# Designing a nanobody against a bacterial thioredoxin

The target is thioredoxin from a candidate division WOR-3 bacterium, and the binder is a nanobody; residues are numbered sequentially along each chain.

Target sequence: MILYLFGNQNCDICKKILEKLRYYKENFNKDIEIIYFDTETPDGMAEACFYDVWDIPQVILMKDGKIIKRWQKTAPTFEELNQLWKS

Starting design: EVQLVESGGGLVQAGGFLRLSCELRGSIEDSGIEAWFRQAPGKEREFVAGMGQNGFYAEFVKGRFTISRDNAKSTVYLQMSSLKPEDTAIYFCARGLRRIPPLLEERFSYWGRGTQVTVSS

Structure prediction before any mutation:
Amino acid sequence: MILYLFGNQNCDICKKILEKLRYYKENFNKDIEIIYFDTETPDGMAEACFYDVWDIPQVILMKDGKIIKRWQKTAPTFEELNQLWKS
Amino acid sequence: EVQLVESGGGLVQAGGFLRLSCELRGSIEDSGIEAWFRQAPGKEREFVAGMGQNGFYAEFVKGRFTISRDNAKSTVYLQMSSLKPEDTAIYFCARGLRRIPPLLEERFSYWGRGTQVTVSS
Repeated sequence: MILYLFGNQNCDICKKILEKLRYYKENFNKDIEIIYFDTETPDGMAEACFYDVWDIPQVILMKDGKIIKRWQKTAPTFEELNQLWKS
Repeated sequence: EVQLVESGGGLVQAGGFLRLSCELRGSIEDSGIEAWFRQAPGKEREFVAGMGQNGFYAEFVKGRFTISRDNAKSTVYLQMSSLKPEDTAIYFCARGLRRIPPLLEERFSYWGRGTQVTVSS
């Protein structure tokens, strides 16, 4: 499973979500991968365009190359992540 | 099978205008994402603008470029204004499909041949 986070440096909520996801990885599931896309960069905006991310922050859970779930302006709970990891 | 055909490039003075066109030819069966990328000599290809449900723009555009779509003509346009010498590049039209799981390294799998834009000072 891979978590995509779309955000930028001017977004305090984005920073808090990134910290929460990193805490989850470190303390509950070190095998999860977190990829941050900075929408202020051309590469990050290309990804936002591809995944149709209109507003930040957005978290997208990827599994086997497919979108499983999106969270807009919020992070998944640790319980949600644990359940989605096991399924 | 889709083919992307760019047109509208050329030589223009700084401050000038160009409109690039990307015609989609062949079987256009699914919703896709069309985008413009550019590549200057010795530099990596970079995202300029893309057309999902609405326009997405790289920050260096700063309101100078507008992307639009004419579905009746199967054509995506990039209206460029306030052109700068730094905008000199080959501009490529690209298309990505969300239906097929993309490899992490490549989201856009269909590419045109490119059209040269040269902005003189």

Every structure and every outcome described here is computed by a model; none has been measured in an experiment.

## A58I/G96M/R98T

The first candidate changes the starting design, which serves as the reference, at one CDR2 position (A58) and two CDR3 positions (G96, R98). The set is predicted to be severely damaging. In the reference, A58 lightly touches the target's M45 and G96 lightly touches its F50, while R98 packs against F50 and hydrogen-bonds to its backbone. With the three mutations, the model no longer places the binder with confidence. Added bulk at G96 may contribute, but the set cannot be divided into separate effects. The reference stands.

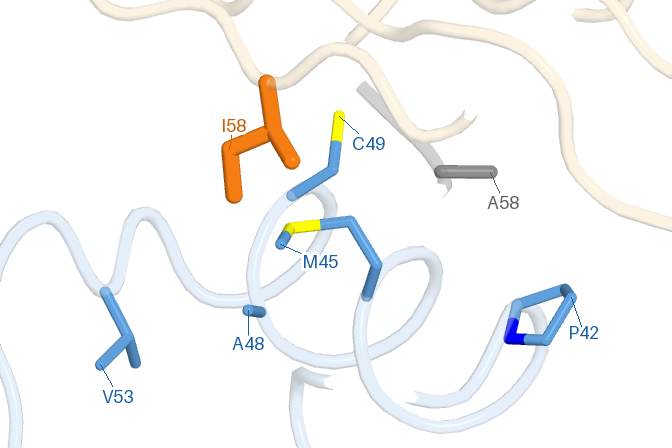
Close-up of A58I on the earlier design's pose, with the old side chain gray, the new one orange, and target residues P42, M45, A48, C49 and V53 blue. Only one of the repeated predictions is pictured each time, with dashes for its possible hydrogen bonds; some don't hold up in repeat predictions, and the text doesn't count them.

## I33G/Y57W/A58L

This candidate alters I33 in CDR1 together with Y57 and A58 in CDR2. It is predicted to destabilize the complex badly, and the reference is kept. I33 normally brushes the target's C49 and F50, and Y57 and A58 both graze M45. None of these contacts can be followed into the candidate, whose predicted placement is unreliable. Glycine has no side chain to offer C49 and F50, which may be part of the problem, though the two larger CDR2 residues could matter as much.

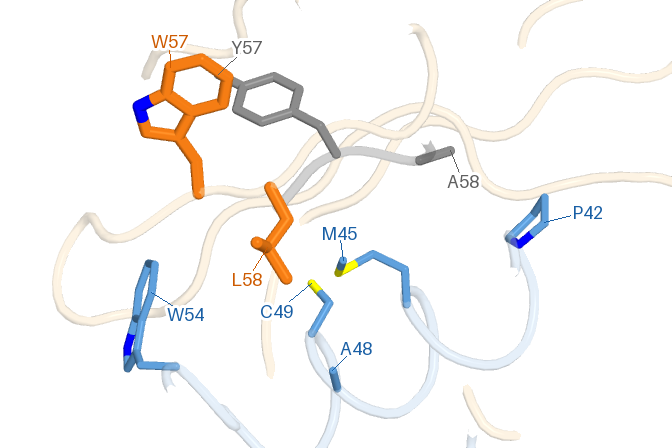
Close-up of A58L and Y57W on the earlier design's pose, with target residues P42, M45, A48, C49 and W54.

## G50W

Here a single CDR2 glycine becomes tryptophan. The mutation is predicted to be severely damaging, and because it is alone, the effect belongs to it. G50 sits close to the target's C49 and touches it only lightly. With tryptophan there, the model finds no trustworthy binding arrangement. The likely reason is size: a very large side chain replaces none at all beside the target surface. G50 stays in the reference.

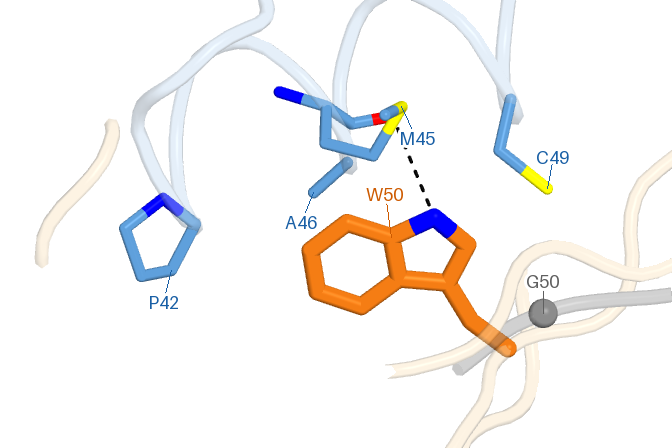
Close-up of G50W, with target residues P42, M45, A46 and C49.

## L97Y

L97, in CDR3, is replaced by tyrosine. The change is predicted to be tolerated, with no real difference from the reference, so it is not carried forward. Leucine makes only slight contact with the target's F50, and so does tyrosine. The added ring and hydroxyl gain no new partner, which probably explains the neutral result.

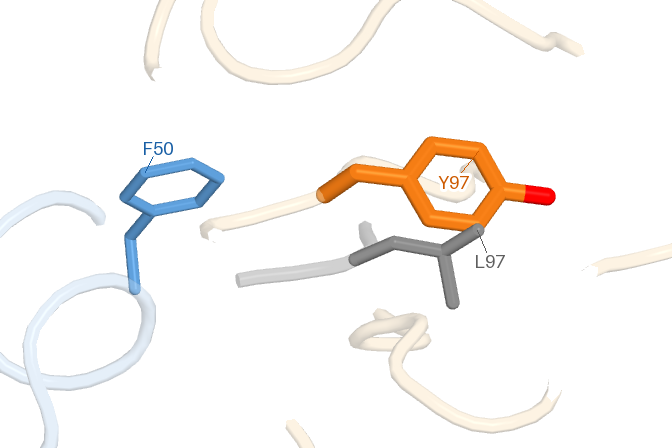
Close-up of L97Y, with target residue F50.

## Q53K/Y57W/R107L

Two CDR2 mutations, Q53K and Y57W, are joined by R107L in CDR3. Together they are predicted to be severely damaging, and the reference is unchanged. Q53 packs on the target's W54, and Y57 grazes M45. R107 does much more: it forms a salt bridge with E47, hydrogen-bonds to Y4 and Y51, and packs against E47, F50 and Y51. No dependable pose remains in the candidate. Leucine cannot pair with E47's negative charge, so R107L is a plausible main cause, but this set does not isolate it.

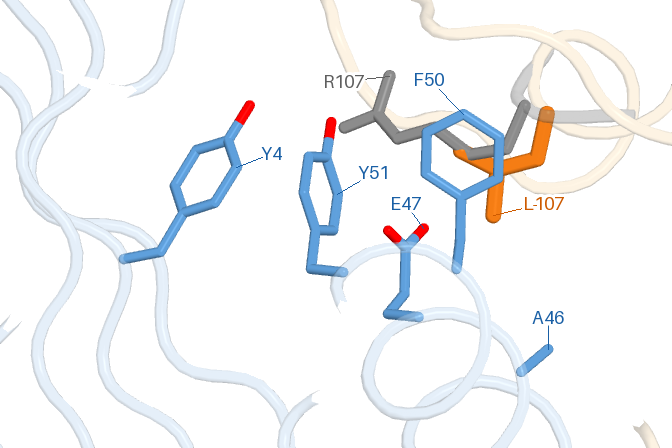
Close-up of R107L, with target residues Y4, A46, E47, F50 and Y51.

## Q53L/Y57S/F108L

This candidate combines Q53L and Y57S in CDR2 with F108L in CDR3. It is predicted to destabilize the complex severely, leaving the reference in place. Before the change, Q53 lies against the target's W54, Y57 lightly meets M45, and F108 packs on F50. Afterward the model cannot settle on a pose. Two aromatic side chains are lost at once, which may weaken the contact with F50 and M45, but the share of each mutation is unknown.

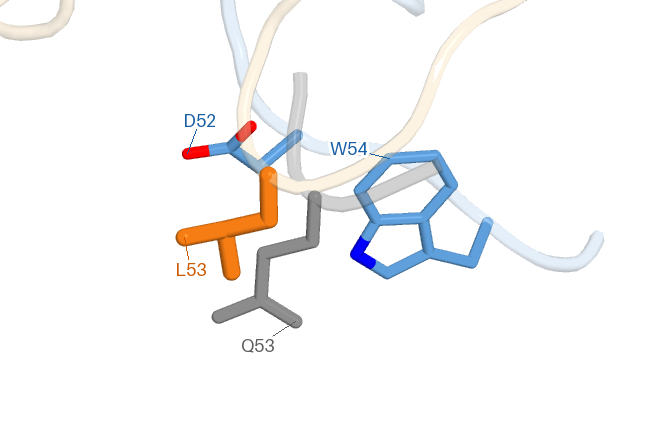
Close-up of Q53L, with target residues D52 and W54.

## Q53V/F56V/Y57D

Three CDR2 neighbors change together. The result is predicted to be severely damaging, and none of the mutations is kept. F56 has the broadest reach of the three, packing on the target's M45, A48, C49, D52, V53 and W54; Q53 adds contact with W54, and Y57 a light touch on M45. The candidate has no reliable predicted placement. Valine is smaller than phenylalanine and probably cannot cover the same surface, although Q53V and Y57D may also do harm.

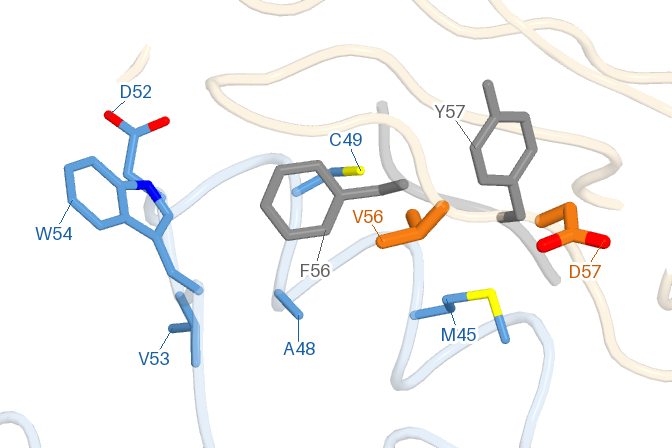
Close-up of F56V and Y57D, with target residues M45, A48, C49, D52, V53 and W54.

## F56P

F56 now changes alone, to proline. The mutation is predicted to be damaging, though less drastically than the preceding set, and the reference keeps F56. Proline holds no steady contact with the target, and the binder shifts. N54 gains a hydrogen bond to the target's D52, and Y57 now packs on A48 and C49. Against that, Q53 leaves W54, P101 leaves G65, and R107 loses its hydrogen bond to Y4. The new contacts apparently do not replace what the large aromatic ring provided.

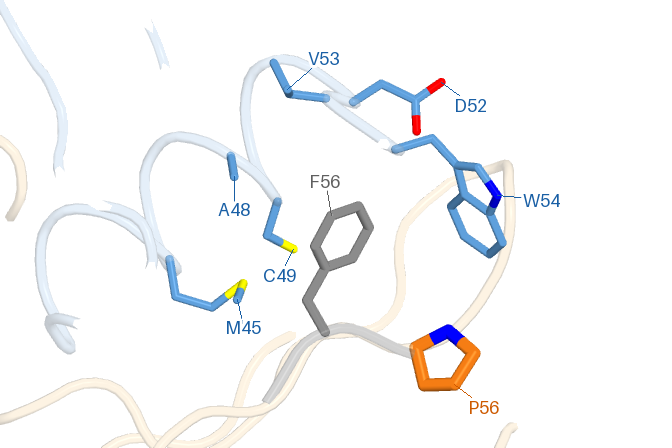
Close-up of F56P, with target residues M45, A48, C49, D52, V53 and W54.

## L103T

This candidate replaces L103, in CDR3, with threonine. It is predicted to be advantageous, a plain improvement, so L103T becomes part of the reference. Neither leucine nor threonine makes steady contact with the target. The one contact change noted elsewhere is a loss, as Q53 moves off the target's W54. The contacts therefore do not explain the gain.

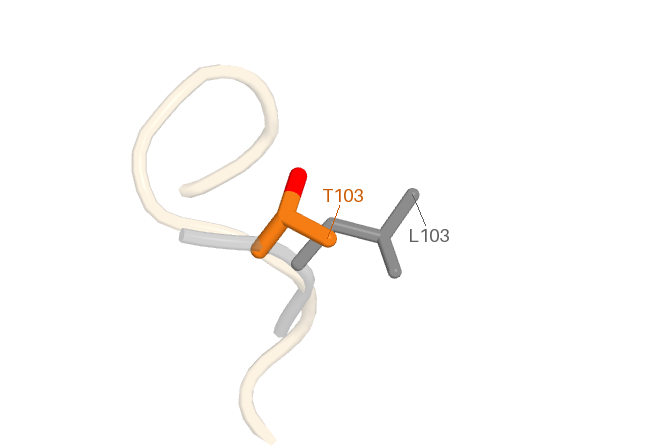
Close-up of L103T, with no target residue close enough to be drawn.

## I33V/G52L/A58I

The reference now carries T103, and this candidate adds I33V in CDR1 with G52L and A58I in CDR2. The set is predicted to be tolerated, neither better nor worse, and is not carried forward. V33 packs on the target's C49 and F50 just as I33 does. L52 gains packing on C49, D52 and W54, where glycine only touched D52, and I58 settles on M45, A48 and C49. The binder shifts, however, and F56 gives up M45, A48 and C49. The new nonpolar contacts seem to replace old ones rather than add to them.

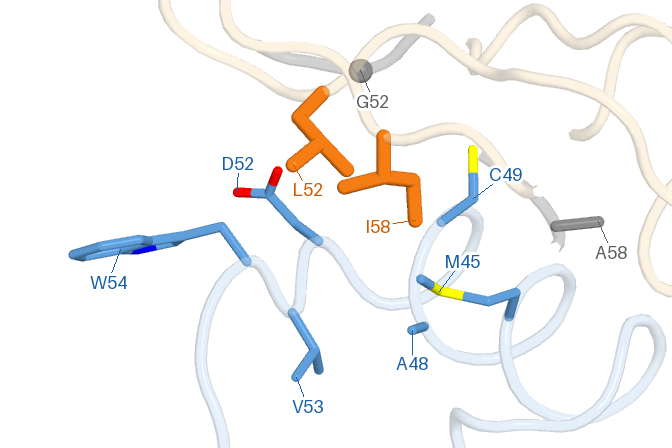
Close-up of G52L and A58I, with target residues M45, A48, C49, D52, V53 and W54.

## Q53N/P101H/L104M

One CDR2 mutation, Q53N, is tested with P101H and L104M in CDR3. The effect is predicted to be neutral, and the reference does not change. N53 hydrogen-bonds to the target's D52 and packs on it, where Q53 had only a light touch. H101 hydrogen-bonds to the backbone of G65 but gives up P101's packing on F50, which the binder's P102 takes up. M104 trades a slight contact with E47 for packing on the target's F37. Gains and losses appear to balance.

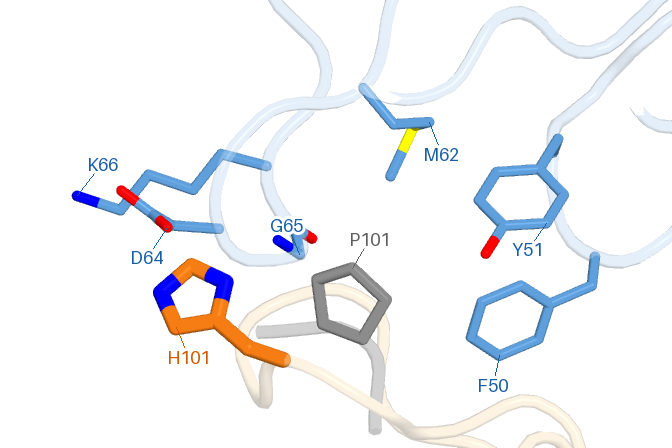
Close-up of P101H, with target residues F50, Y51, M62, D64, G65 and K66.

## G52R/F56R/R98Y

Two arginines enter CDR2, while R98 in CDR3 becomes tyrosine. The combination is predicted to be damaging, and the reference is retained. R52 forms a salt bridge with the target's D52 and hydrogen-bonds to the backbone of C49 and F50. R56 also pairs with D52, but keeps only W54 from the wide packing of F56. Y98 merely touches F50, where R98 packed. The added charge pairing probably does not repay the lost aromatic contact, though the three effects remain entangled.

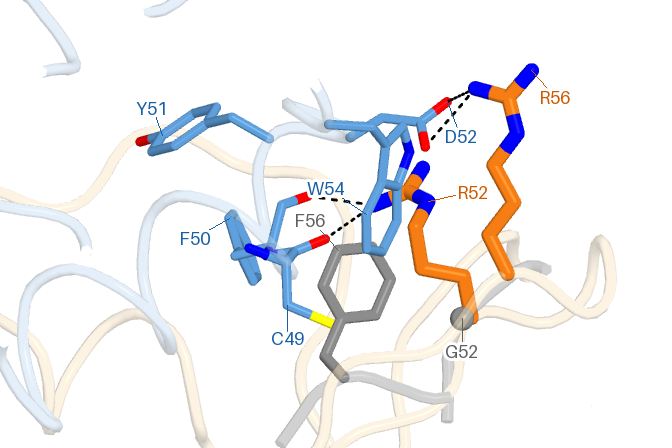
Close-up of F56R and G52R, the old binder laid onto the new pose, with target residues C49, F50, Y51, D52 and W54.

## I33N/G96L/F108I

I33N in CDR1 joins G96L and F108I in CDR3. The set is predicted to be severely damaging, and nothing is kept. I33 and F108 both pack on the target's F50, I33 also reaches C49, and G96 lies lightly against F50. The candidate yields no pose that can be trusted. Polar asparagine is probably a poor match for the nonpolar surroundings of I33, but either CDR3 change could also be responsible.

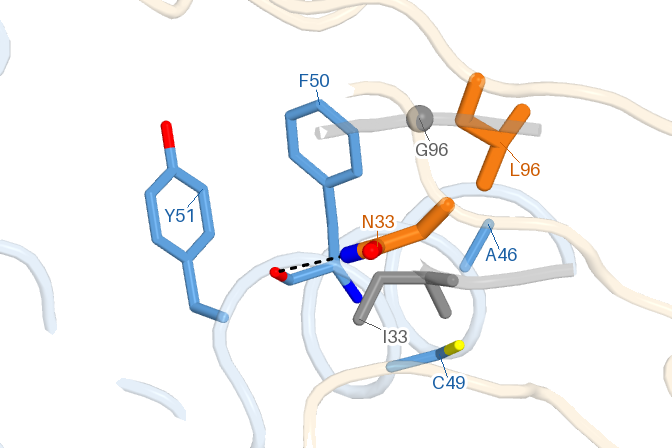
Close-up of I33N and G96L, with target residues A46, C49, F50 and Y51.

## Q53R/G55L/E105R

Q53R and G55L fall in CDR2, and E105R in CDR3. Together they are predicted to be advantageous, a plain gain, and all three join T103 in the reference. R53 touches the target's D52 as lightly as Q53 did, while positions 55 and 105 make no steady contact before or after. Elsewhere, the binder's F37 packs on A46, N54 hydrogen-bonds to D52, and P102 packs on F50. Extra positive charge may suit a site containing D43, E47 and D52, but the set does not show which mutation helps.

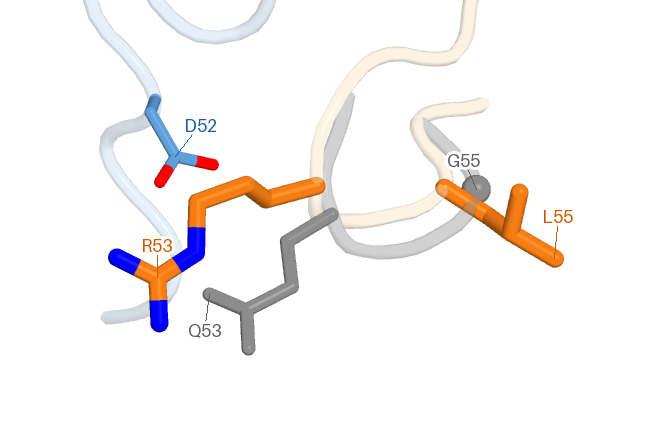
Close-up of Q53R and G55L, with target residue D52.

## G52N/P101G/L104W

This candidate places G52N in CDR2 alongside P101G and L104W in CDR3. It is predicted to be tolerated, about level with the reference, and is not adopted. N52 hydrogen-bonds to the backbone of the target's C49 and F50 and packs on D52. W104 hydrogen-bonds to D43, packs on D43 and A46, and makes a backbone hydrogen bond to E47. Meanwhile G101 loses G65, and both R98 and P102 come away from F50. The polar gains may simply be offset by these losses.

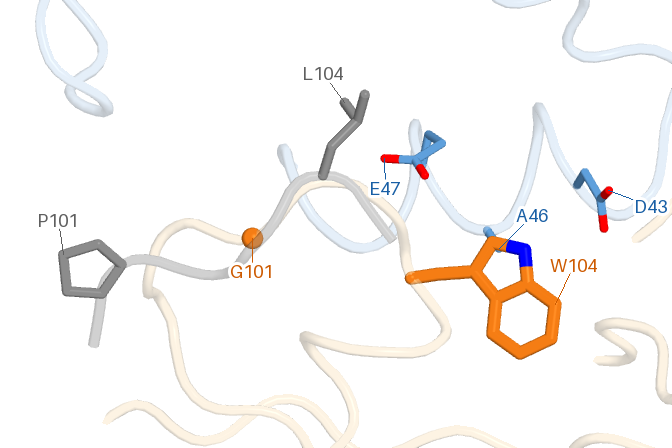
Close-up of L104W and P101G, the old binder laid onto the new pose, with target residues D43, A46 and E47.

## N54H/G96W/F108L

N54H in CDR2 is combined with G96W and F108L in CDR3. The set is predicted to destabilize the complex, and the reference is unchanged. H54 keeps both the hydrogen bond to the target's D52 and the packing on W54. W96 gains A46, C49 and F50, but L108 no longer holds F50, R98 also leaves F50, and the binder's F37 leaves A46. The large new ring at position 96 may displace more than it adds, though F108L is an equally open explanation.

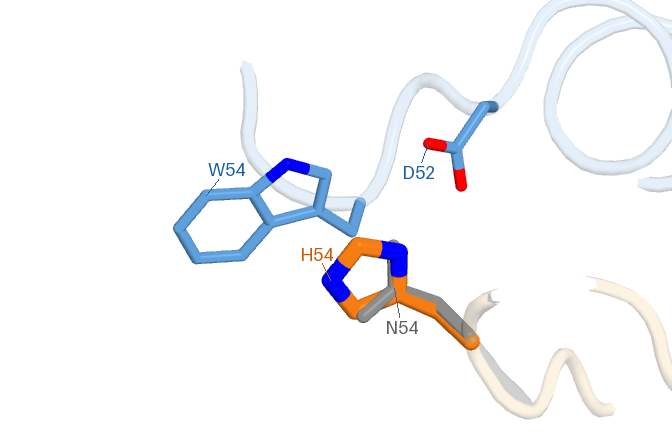
Close-up of N54H, with target residues D52 and W54.

## L104W

L104W is now tested alone. By itself it is predicted to be damaging, so L104 remains in the reference. Leucine lightly touches the target's Y4, I35 and E47; tryptophan instead hydrogen-bonds to D43 and packs on A46. At the same time, R98 stops packing on F50. The large aromatic side chain finds partners, but they seem not to cover the cost of fitting it in.

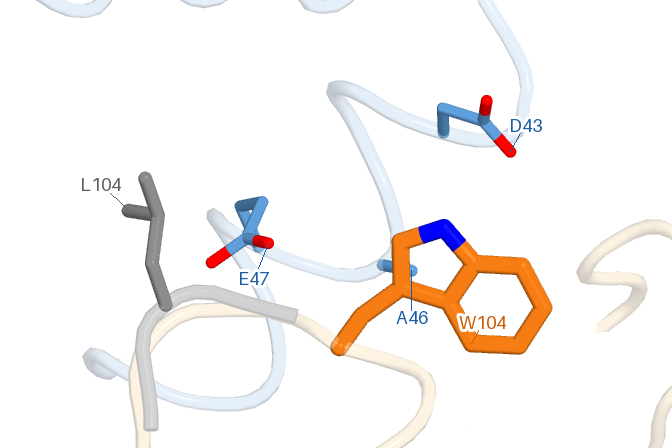
Close-up of L104W, the old binder laid onto the new pose, with target residues D43, A46 and E47.

## I33A/G52N/L104W

This candidate joins I33A in CDR1, G52N in CDR2 and L104W in CDR3. It is predicted to stabilize the complex, a plain improvement, and all three mutations enter the reference. A33 packs on the target's C49, whereas I33 packed on F50. N52 hydrogen-bonds to the backbone of C49 and F50 and packs on D52. R53 and N54 each make a backbone hydrogen bond to D52, and W104 packs on D43. R98 and P102 lose F50. Since L104W alone is unfavorable, the benefit probably depends on its companions, but I33A and G52N are not separated.

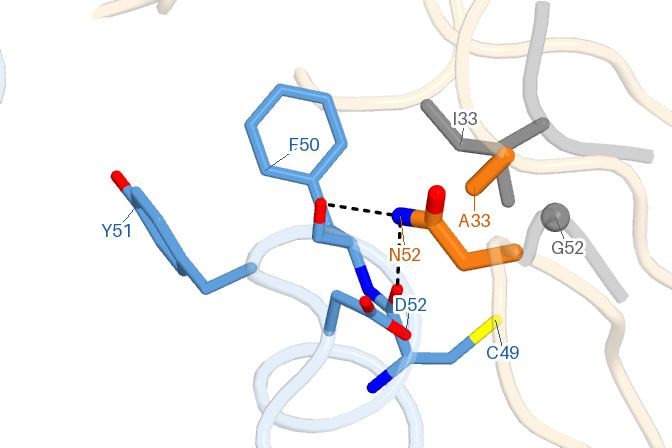
Close-up of G52N and I33A, with target residues C49, F50, Y51 and D52.

## The resulting design

The best design overall is this last reference, carrying I33A, G52N, Q53R, G55L, L103T, L104W and E105R. It is predicted to be a large improvement on the starting design.

Final design: EVQLVESGGGLVQAGGFLRLSCELRGSIEDSGAEAWFRQAPGKEREFVAGMNRNLFYAEFVKGRFTISRDNAKSTVYLQMSSLKPEDTAIYFCARGLRRIPPTWRERFSYWGRGTQVTVSS

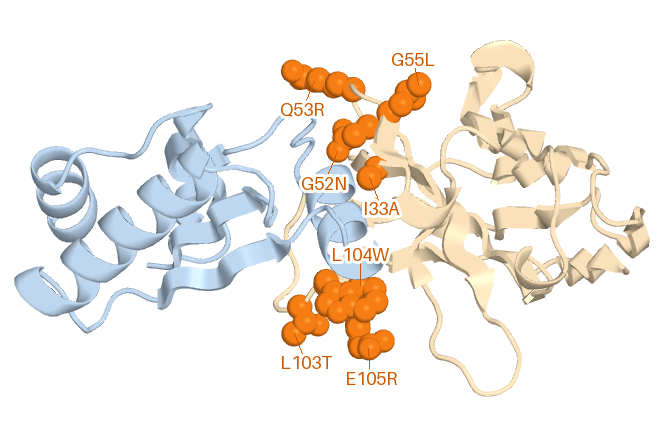
The whole final complex, with the target pale blue, the binder pale orange, and side chains that differ from the start shown as orange spheres.

## What this target favors in a binder

The predictions favor a large aromatic residue at position 56, where F56 covers the target's M45, A48, C49, D52, V53 and W54. Proline alone is unfavorable there, and valine and arginine appear only in losing sets. The framework residues F47 and F60, never varied, add nonpolar contact around P42.

Position 107 appears to want a positive charge: R107 pairs with the target's E47 and hydrogen-bonds to Y51. Its only replacement, leucine, fails in a mixed set, so the case is strong chemically but not isolated.

Around D52, polar side chains look useful. N52 reaches the backbone of C49 and F50, and N54 hydrogen-bonds to D52. Arginine at 53 belongs to an advantageous set and asparagine to a tolerated one. Charge is not enough by itself, since R52 occurs in a damaging set.

At position 33, facing C49 and F50, small or medium nonpolar residues fare best: alanine is in an advantageous set and valine in a tolerated one, while glycine and asparagine occur in failures.

Bulk calls for caution. G50 should not become tryptophan, and every larger residue tried at G96 belongs to a losing set. F108 is also best kept, as leucine and isoleucine appear only in losing sets. Tryptophan at 104 depends on its companions. Finally, L103T helps without touching the target, a reminder that contacts do not account for every predicted gain.